The target is a Flavobacteriaceae response regulator with CheY-like receiver, AAA-type ATPase and DNA-binding domains.

Target sequence: MKRILIVDDDRIIGEMLKYMFNFRGFEVWVTANAGEAYHTILQQKIELIILDKFLAGLDGIALCTTLTTNKNTAHVPVIMMSAHPEIKMECLRAGASAFISKPFEMNTLFENIEKVLGK

Starting minibinder sequence: SLIDKLFNLNKAYVRKIFKDKGVAKKFIKLLKEKEEEIKQKAKEGKITEEEANDEIWDIMMFLEEIEDELNQ

In silico complex, binder last:
Amino acid sequence: MKRILIVDDDRIIGEMLKYMFNFRGFEVWVTANAGEAYHTILQQKIELIILDKFLAGLDGIALCTTLTTNKNTAHVPVIMMSAHPEIKMECLRAGASAFISKPFEMNTLFENIEKVLGK
Amino acid sequence: SLIDKLFNLNKAYVRKIFKDKGVAKKFIKLLKEKEEEIKQKAKEGKITEEEANDEIWDIMMFLEEIEDELNQ
């Protein structure tokens, strides 16, 4: 069972995503801030991270850069999600393994997750 | 919006999730909490009444779908 961290500042959306992911056979943690994210990645041996670009005053691209360049977390792929498709190249340059535009279908998200995890 | 993220779900997938009554009840509670958040934001002037009514309409439609699954 794959272990996924979702970093999302909308608590209600995060809880809904957790149930949807659990139904697909994933174990999911949800955090709202960068410090909790780093701790959770290590403690729960997270295998994939999903980030929103704008997280409660947090620059999601800066967090992505930090995670993909830190030797303790760089092995964990990052999928970025944003309602702003113009930032896709910036996300990929920050080290994201995939970028998903909002709004999205959940099947598209799961296909990207399987692609990123199954390489 | 919230509902745009969730309403793009495949309907067969949504129906399977909400056949679990525990999950359905949790979603109903979360959606009602979101509705109250939206109403409060409109009272505080953080969003317009039109924006709030649009979001609340989407929430009510989603709640109806979940309740229909519970009644089967």

All structures and binding outcomes here are computed predictions rather than measurements.

Round 1 makes the binder edits L30F/L31E/K34R, and the variant probably binds less strongly than the starting design. All three positions lie in the binder's second helix. Originally, L30 rests against target I12, E15 and M16, L31 touches target M16, and K34 forms a salt bridge with target D10 while leaning on target I12. The variant cannot be placed reliably on the target, so its contacts are unknown. A charged glutamate beside the nonpolar methionine is one plausible cost. The starting design is kept.

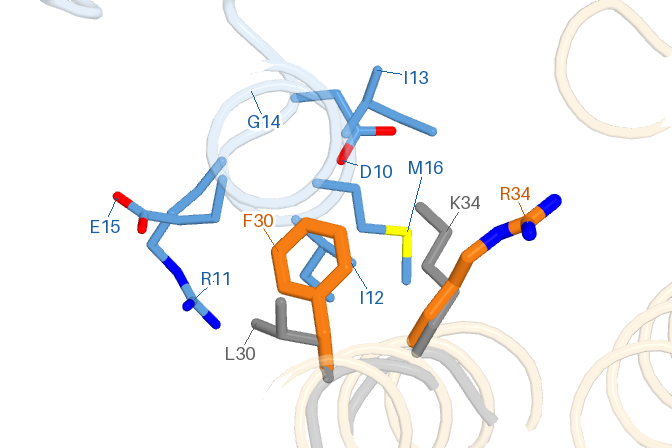
L30F and K34R laid onto the earlier pose near target D10, I12, E15 and M16, with old side chains gray, new ones orange and target residues blue. These views use one predicted model apiece and draw its polar contacts as dashes; the text goes by what most predictions agree on, which may be fewer bonds.

Round 2 tries Y13E/I17L in the first helix, and the binder is predicted to gain affinity. Binder Y13 lies against target R24 and F110, whereas E13 forms a salt bridge with that arginine. At binder position 17, leucine keeps the contact with target F23 but gives up target M20. Elsewhere, binder F7 picks up target M16 and M20, and binder L6 leaves M16. The new charge pair is a reasonable explanation, although the edits are not tested separately. Both are carried forward.

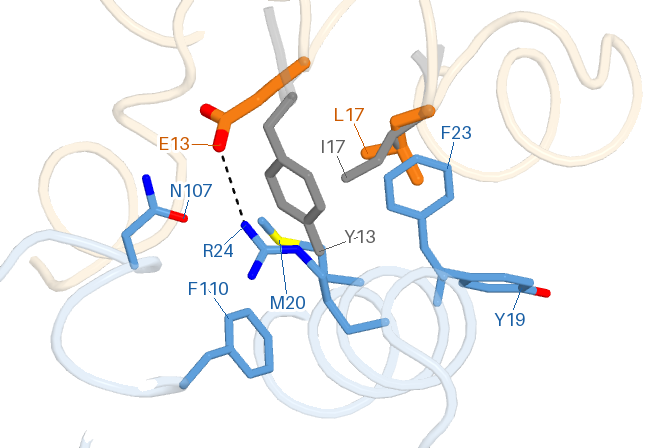
Y13E and I17L with target Y19, M20, F23, R24 and F110.

Round 3 tests I3F/L31M/K34F, and predicted binding falls steeply relative to the best design so far. Binder I3, in the first strand, has no lasting partner, while L31 and K34 meet target M16, D10 and I12. No dependable placement emerges for the variant. Phenylalanine cannot replace lysine in a salt bridge, which may contribute, but the loss cannot be assigned to one edit. All three are discarded.

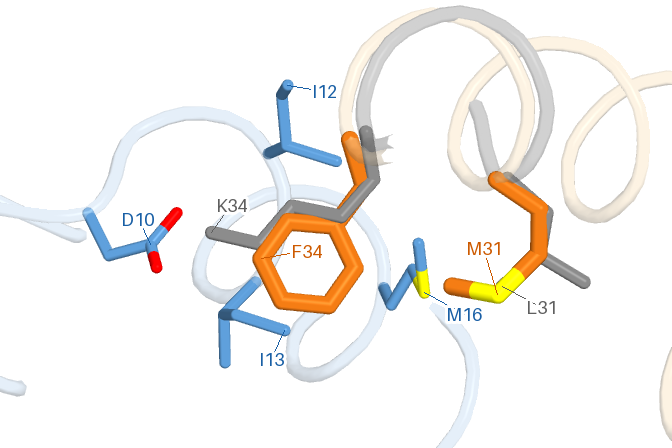
K34F and L31M laid onto the earlier pose, beside target D10, I12, I13 and M16.

In round 4, K5G makes the modelled binder stickier toward the target. The lysine, in a binder loop, lies against target P103, and the glycine only grazes target F104 and M106. The gains appear nearby: binder L2 reaches target F104, and binder L6 takes over target M16 and M20 from binder F7. Since this edit stands alone, it earns the credit. Glycine's small size and flexible backbone may let the neighboring strands settle against the target. K5G is kept.

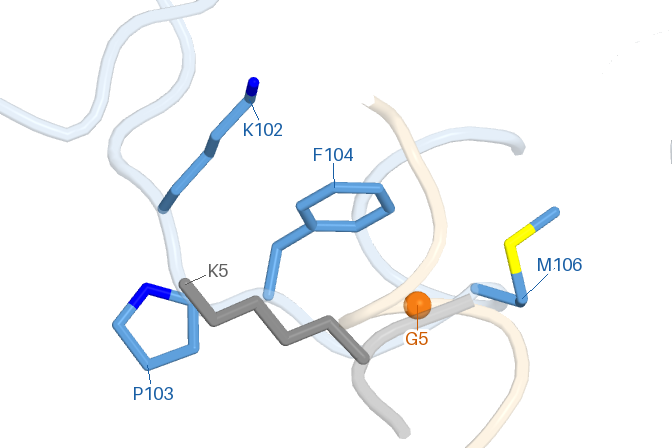
K5G with target K102, P103, F104 and M106.

Round 5 brings L2N/D4S, which is likely a wash. Binder L2 sits among target I6, L17, M81 and F104 and has a backbone hydrogen bond to target D8, while asparagine holds none of these. In the binder loop, serine at position 4 loosens the contact with target P103. Meanwhile, binder L6 gains target F104 and binder N8 gains target P103. These shifts may compensate, but the contacts do not fully explain why losing the leucine costs so little. Neither edit is adopted.

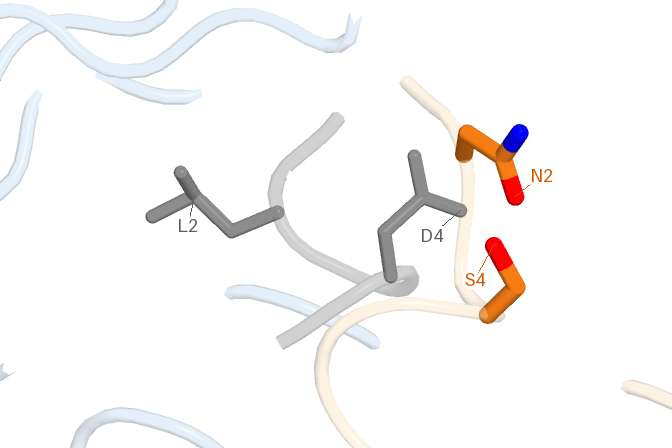
L2N and D4S, with the old binder laid onto the new pose and no target residue near enough to draw.

Round 6 turns to the second strand with L6Y/N8I, which would probably improve binding. Binder L6 touches target I13, M16 and M20. In a shifted pose, Y6 nestles among target I13, L17, M81, K102 and F104 and hydrogen-bonds to target D8. Tyrosine seems well suited here, offering a ring to the nonpolar side chains and a hydroxyl to the acid.

At binder position 8, asparagine hydrogen-bonds to the backbone of target F104 and touches target E105, while isoleucine lies along target P103 and E105. Both new residues bond backbone to backbone with target F104, much as paired strands do. The shift also puts binder D4 near target D10, a like charge. Both edits join the best design so far.

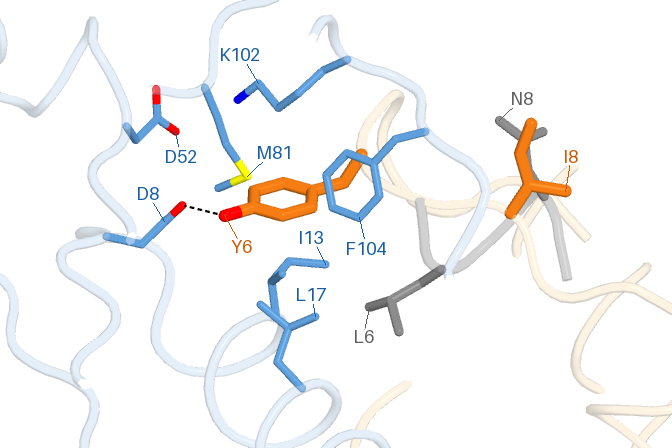
L6Y and N8I, with the old binder laid onto the new pose, among target D8, I13, L17, M81, K102 and F104.

In round 7, the L2N/M60E variant probably binds about as strongly as the best design so far. Binder L2 now contacts only target P103, which asparagine still brushes. Position 60, in the binder's third helix, has no regular partner as either methionine or glutamate. Both sites appear peripheral in this pose, and the edits are left behind.

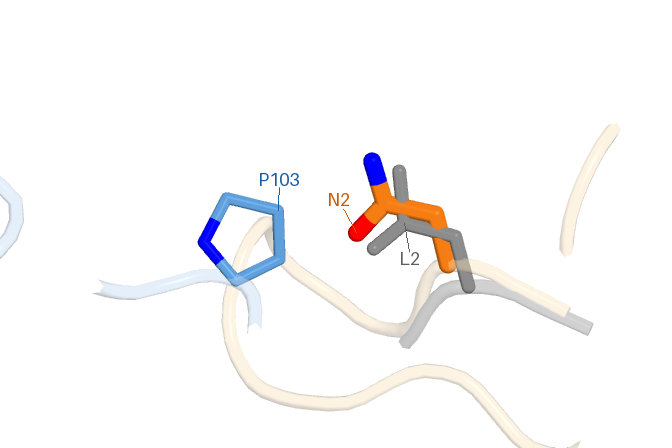
L2N beside target P103.

Round 8 applies D4S/K16D/W57D, after which a gain in affinity is expected. Serine removes the binder's loop charge near target D10 and lightly touches target I13. Binder position 16, in the first helix, rests on target F23 before and after, and position 57, in the third helix, makes no stable contact either way.

Relief of repulsion is an attractive reading. It would also fit round 5, where D4S comes before the pose shift and brings no evident benefit. However, the other two edits make the binder more negative and could act at a distance, so the cause stays open. All three are carried forward.

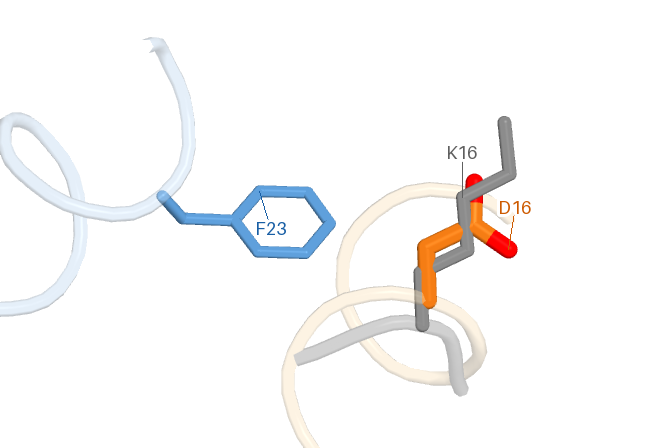
K16D beside target F23.

Round 9 combines L2N/K25Y, and predicted binding stays about level. The contact between binder position 2 and target P103 again becomes faint. Binder position 25, in the second helix, does not engage the target as lysine or tyrosine, so the added ring presumably has nothing to work with. Binder F27 gains target M20 without apparent benefit, and the design stays as it is.

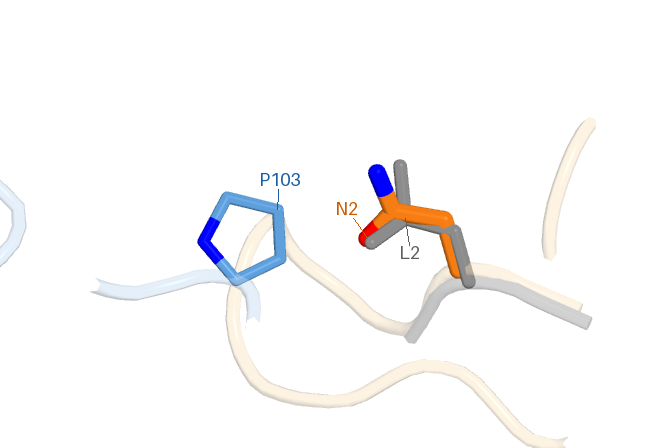
L2N next to target P103.

In round 10, Y6L/E37F leaves the modelled binder less sticky. Leucine at binder position 6 retains target I13, K102 and F104, including the backbone bond, but loses target L17 and M81 and the hydrogen bond to target D8. In the second helix, replacing binder E37 removes a like charge near target D10, though the phenylalanine finds no partner. The lost tyrosine is the likelier cause, which suggests that backbone pairing supplies only part of its value. The edits are dropped.

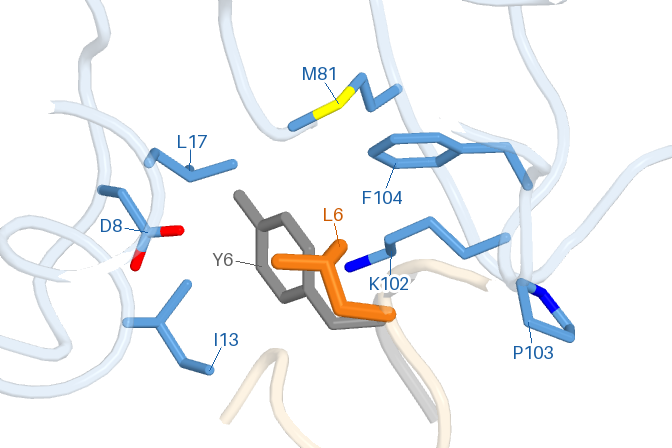
Y6L among target D8, I13, L17, M81, K102 and F104.

Round 11 tries G5K/Y6L, likely a setback. Binder position 5 only skims target K102 and P103 with either residue. This time L6 does reach target L17, but it still lacks target D8 and M81, and binder F7 loses target I13 and M16. Two weaker predictions now share Y6L, strengthening the case for tyrosine, although undoing the glycine of round 4 may also contribute here. Binder G5 and Y6 stay.

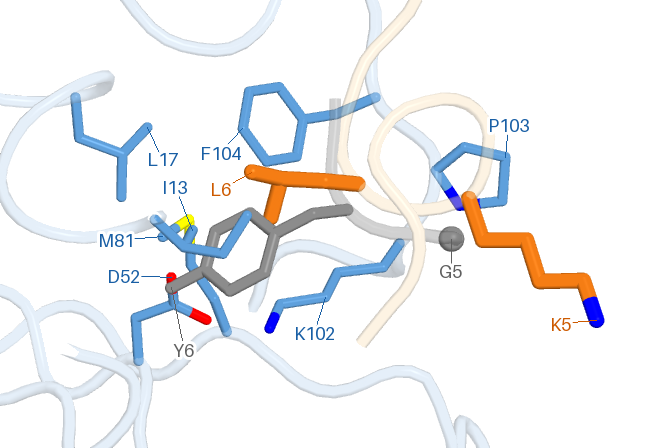
Y6L and G5K with target I13, L17, M81, K102, P103 and F104.

Round 12 makes K41Q/N53D, which would probably leave binding much the same. These positions belong to the binder's second and third helices, and neither has a persistent target contact before or after. Simply making the binder more negative does not appear to be enough, and the edits are not retained.

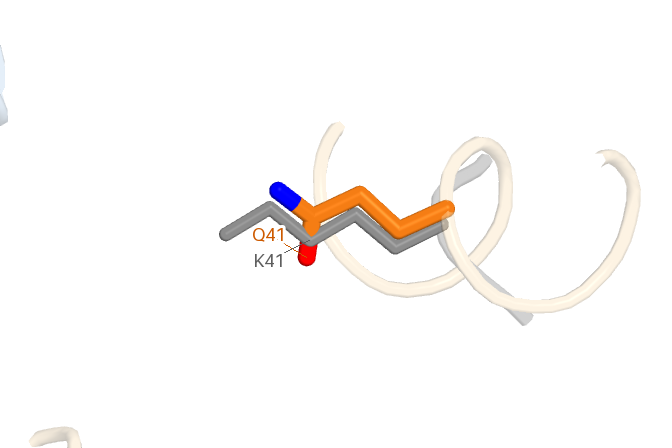
K41Q, with no target residue close enough to draw.

In round 13, the L17F/V23M variant probably binds no more or less strongly. Binder L17 touches only target F23, while phenylalanine spreads across target M20, F23, R24 and F110. In the second helix, methionine at binder position 23 keeps valine's contact with target Y19 and adds target F23, which binder D16 gives up. The contacts alone do not explain the flat result, a reminder that touching more of the target need not raise predicted affinity. The smaller side chains stay.

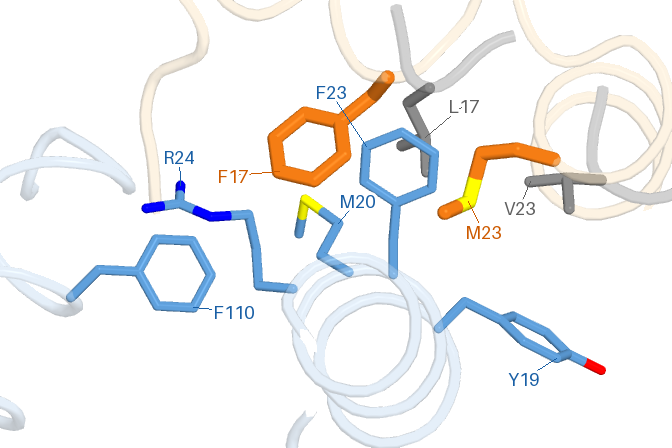
L17F and V23M with target Y19, M20, F23, R24 and F110.

Round 14 places F27W/E33Q/E37N in the second helix, and a loss of affinity is predicted. Tryptophan keeps binder F27's contacts with target M16 and Y19 and adds target M20, while binder F7 loses M20 and binder L9 loses target M106. Glutamine gives up binder E33's salt bridge with target R11. Asparagine at binder position 37 removes the like charge near target D10 and just grazes target I12. Either the broken bridge or crowding by the larger ring could outweigh that relief. None of the edits is kept.

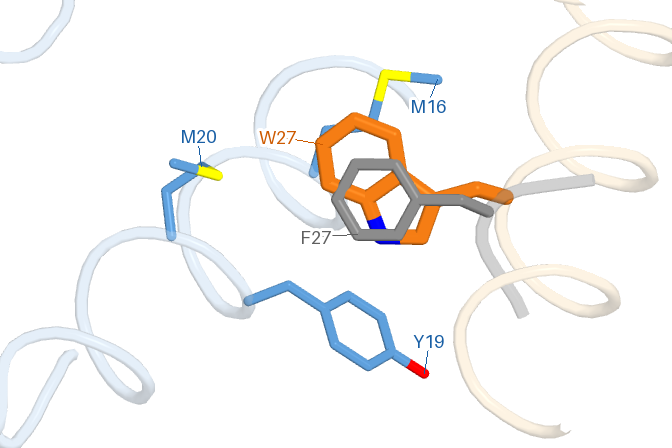
F27W with target M16, Y19 and M20.

Round 15 tests K21E/K25Y/I38V, and computed binding shows no clear movement. All three sit in the binder's second helix, but neither the old nor the new side chains maintain contact with the target. Even a helix that forms part of the interface seems to tolerate a charge reversal away from its contact positions. The best design so far is unchanged.

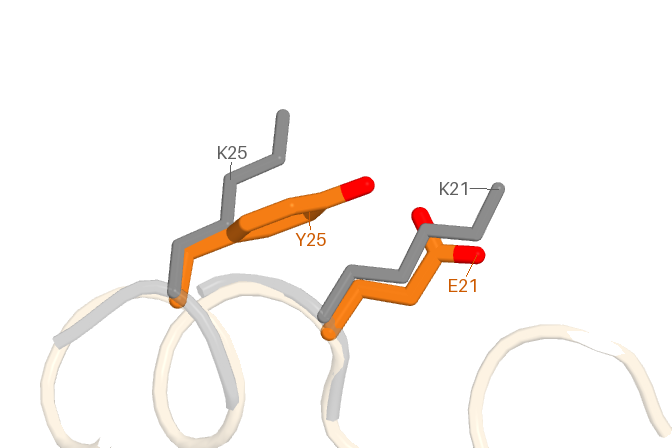
K21E and K25Y, with no target residue within drawing range.

In round 16, K26R/K34N is expected to loosen the binder's hold. Arginine at binder position 26 lies against target Y19, as lysine does. Asparagine at binder position 34 still touches target I12 but loses the salt bridge with target D10. Binder E37 leaves D10 and pairs with target R11, yet this does not rescue the variant. The missing lysine charge is the most direct explanation, though K34N is not tested alone. Both lysines are retained.

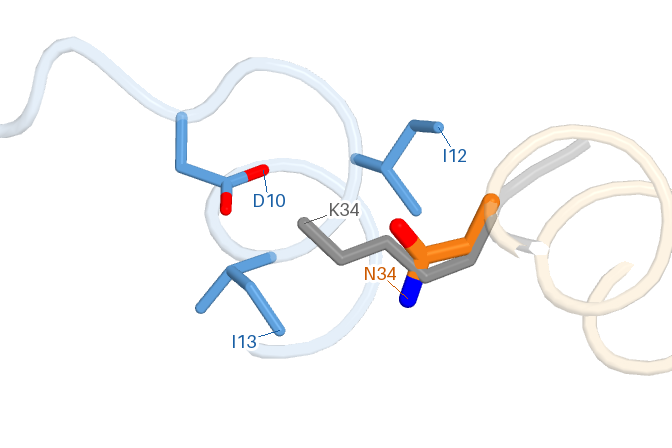
K34N with target D10, I12 and I13.

Round 17 introduces I3E/E37W, likely a step backward. Binder I3 has glancing contacts with target I13 and M16, which glutamate loses. Tryptophan at binder position 37 removes the acid near target D10 but finds no stable contact, and binder L2 slips off target P103. A charge beside the nonpolar patch may be unwelcome, but these small changes explain the result only weakly. Both edits are set aside.

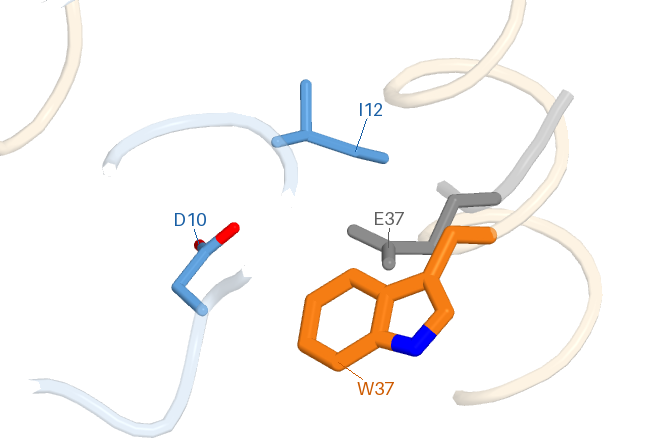
E37W near target D10 and I12.

Round 18 joins L2N/K25Y/M60E, which would probably have little effect on binding. Asparagine again weakens the touch on target P103, binder positions 25 and 60 remain without partners, and binder F27 picks up target M20. Edits that look neutral in rounds 7 and 9 also look neutral together, and they are not carried forward.

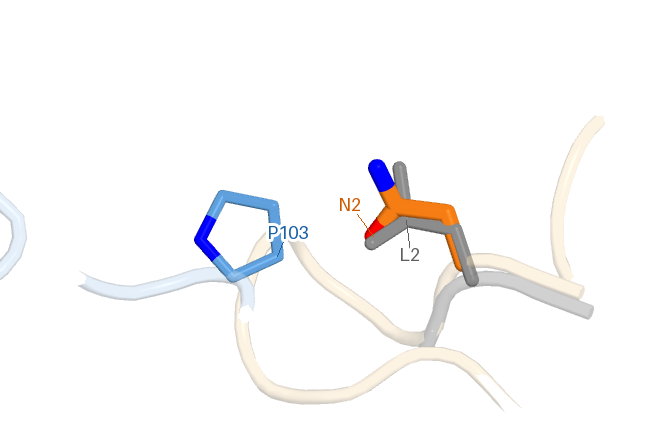
L2N with target P103.

In round 19, the F7M/F27Y variant probably binds about as strongly as the best design so far. Binder F7, in the second strand, spans target I13, M16, L17, M20, F104 and M106, of which methionine keeps L17, M20 and F104. Tyrosine at binder position 27 preserves the contacts with target M16 and Y19 and adds a hydrogen bond to the backbone of M16. A loss and a gain may cancel, or both edits may simply be tolerated. Neither is adopted.

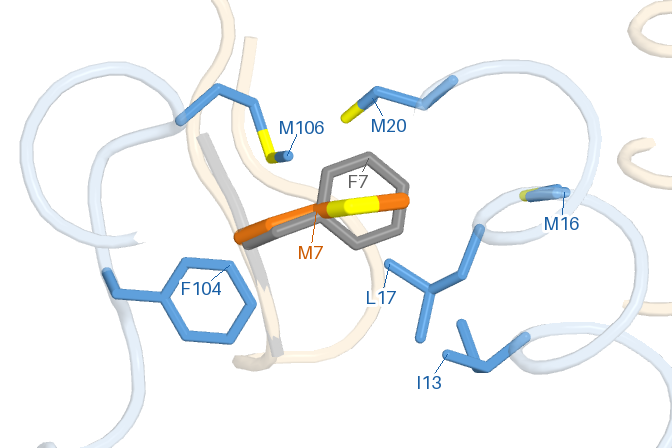
F7M among target I13, M16, L17, M20, F104 and M106.

The overall best design is the one from round 8. It carries D4S/K5G/L6Y/N8I/Y13E/K16D/I17L/W57D, has a confidently modelled interface, and is predicted to bind far better than the start.

Final sequence: SLISGYFILNKAEVRDLFKDKGVAKKFIKLLKEKEEEIKQKAKEGKITEEEANDEIDDIMMFLEEIEDELNQ

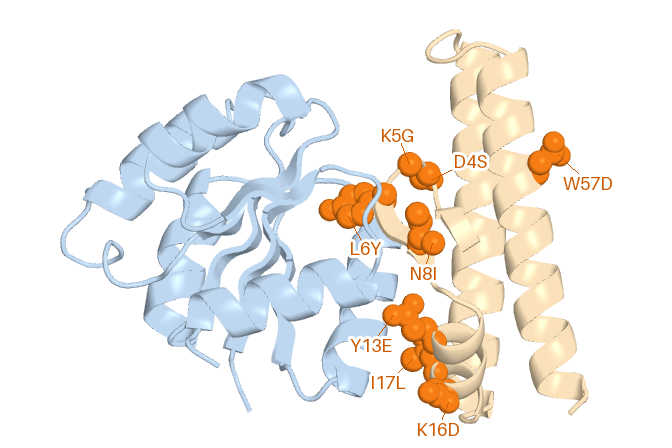
The whole final complex, with the target pale blue, the binder pale orange and side chains that differ from the start as orange spheres.

The predictions favor a binder whose second strand pairs with the backbone of target F104 and M106 and covers the neighboring nonpolar surface. Tyrosine is preferred to leucine at binder position 6, apparently because it both reaches target M81 and hydrogen-bonds to target D8. Hydrophobic side chains at binder positions 7, 8 and 9 complete this stretch. In the preceding loop, glycine is favored at position 5, and a small uncharged residue may help at position 4.

Along the second helix, the favored design covers target I12, M16 and Y19 with binder V23, K26, F27, L30 and L31. Beside that patch, it offers an acid at position 33 for target R11 and a lysine at position 34 for target D10. In the first helix, leucine at position 17 appears sufficient for target F23. An acid at position 13 accompanies an early gain, although its bridge to target R24 is not a steady feature of the final model.

The predictions argue against giving up binder Y6 or either salt bridge of the second helix. They also suggest caution about replacing binder I3 or L31 and about putting large aromatic side chains at position 37, though all of this evidence comes from combined edits. Extra bulk at binder positions 17 and 23, and most edits away from the interface, bring no predicted gain.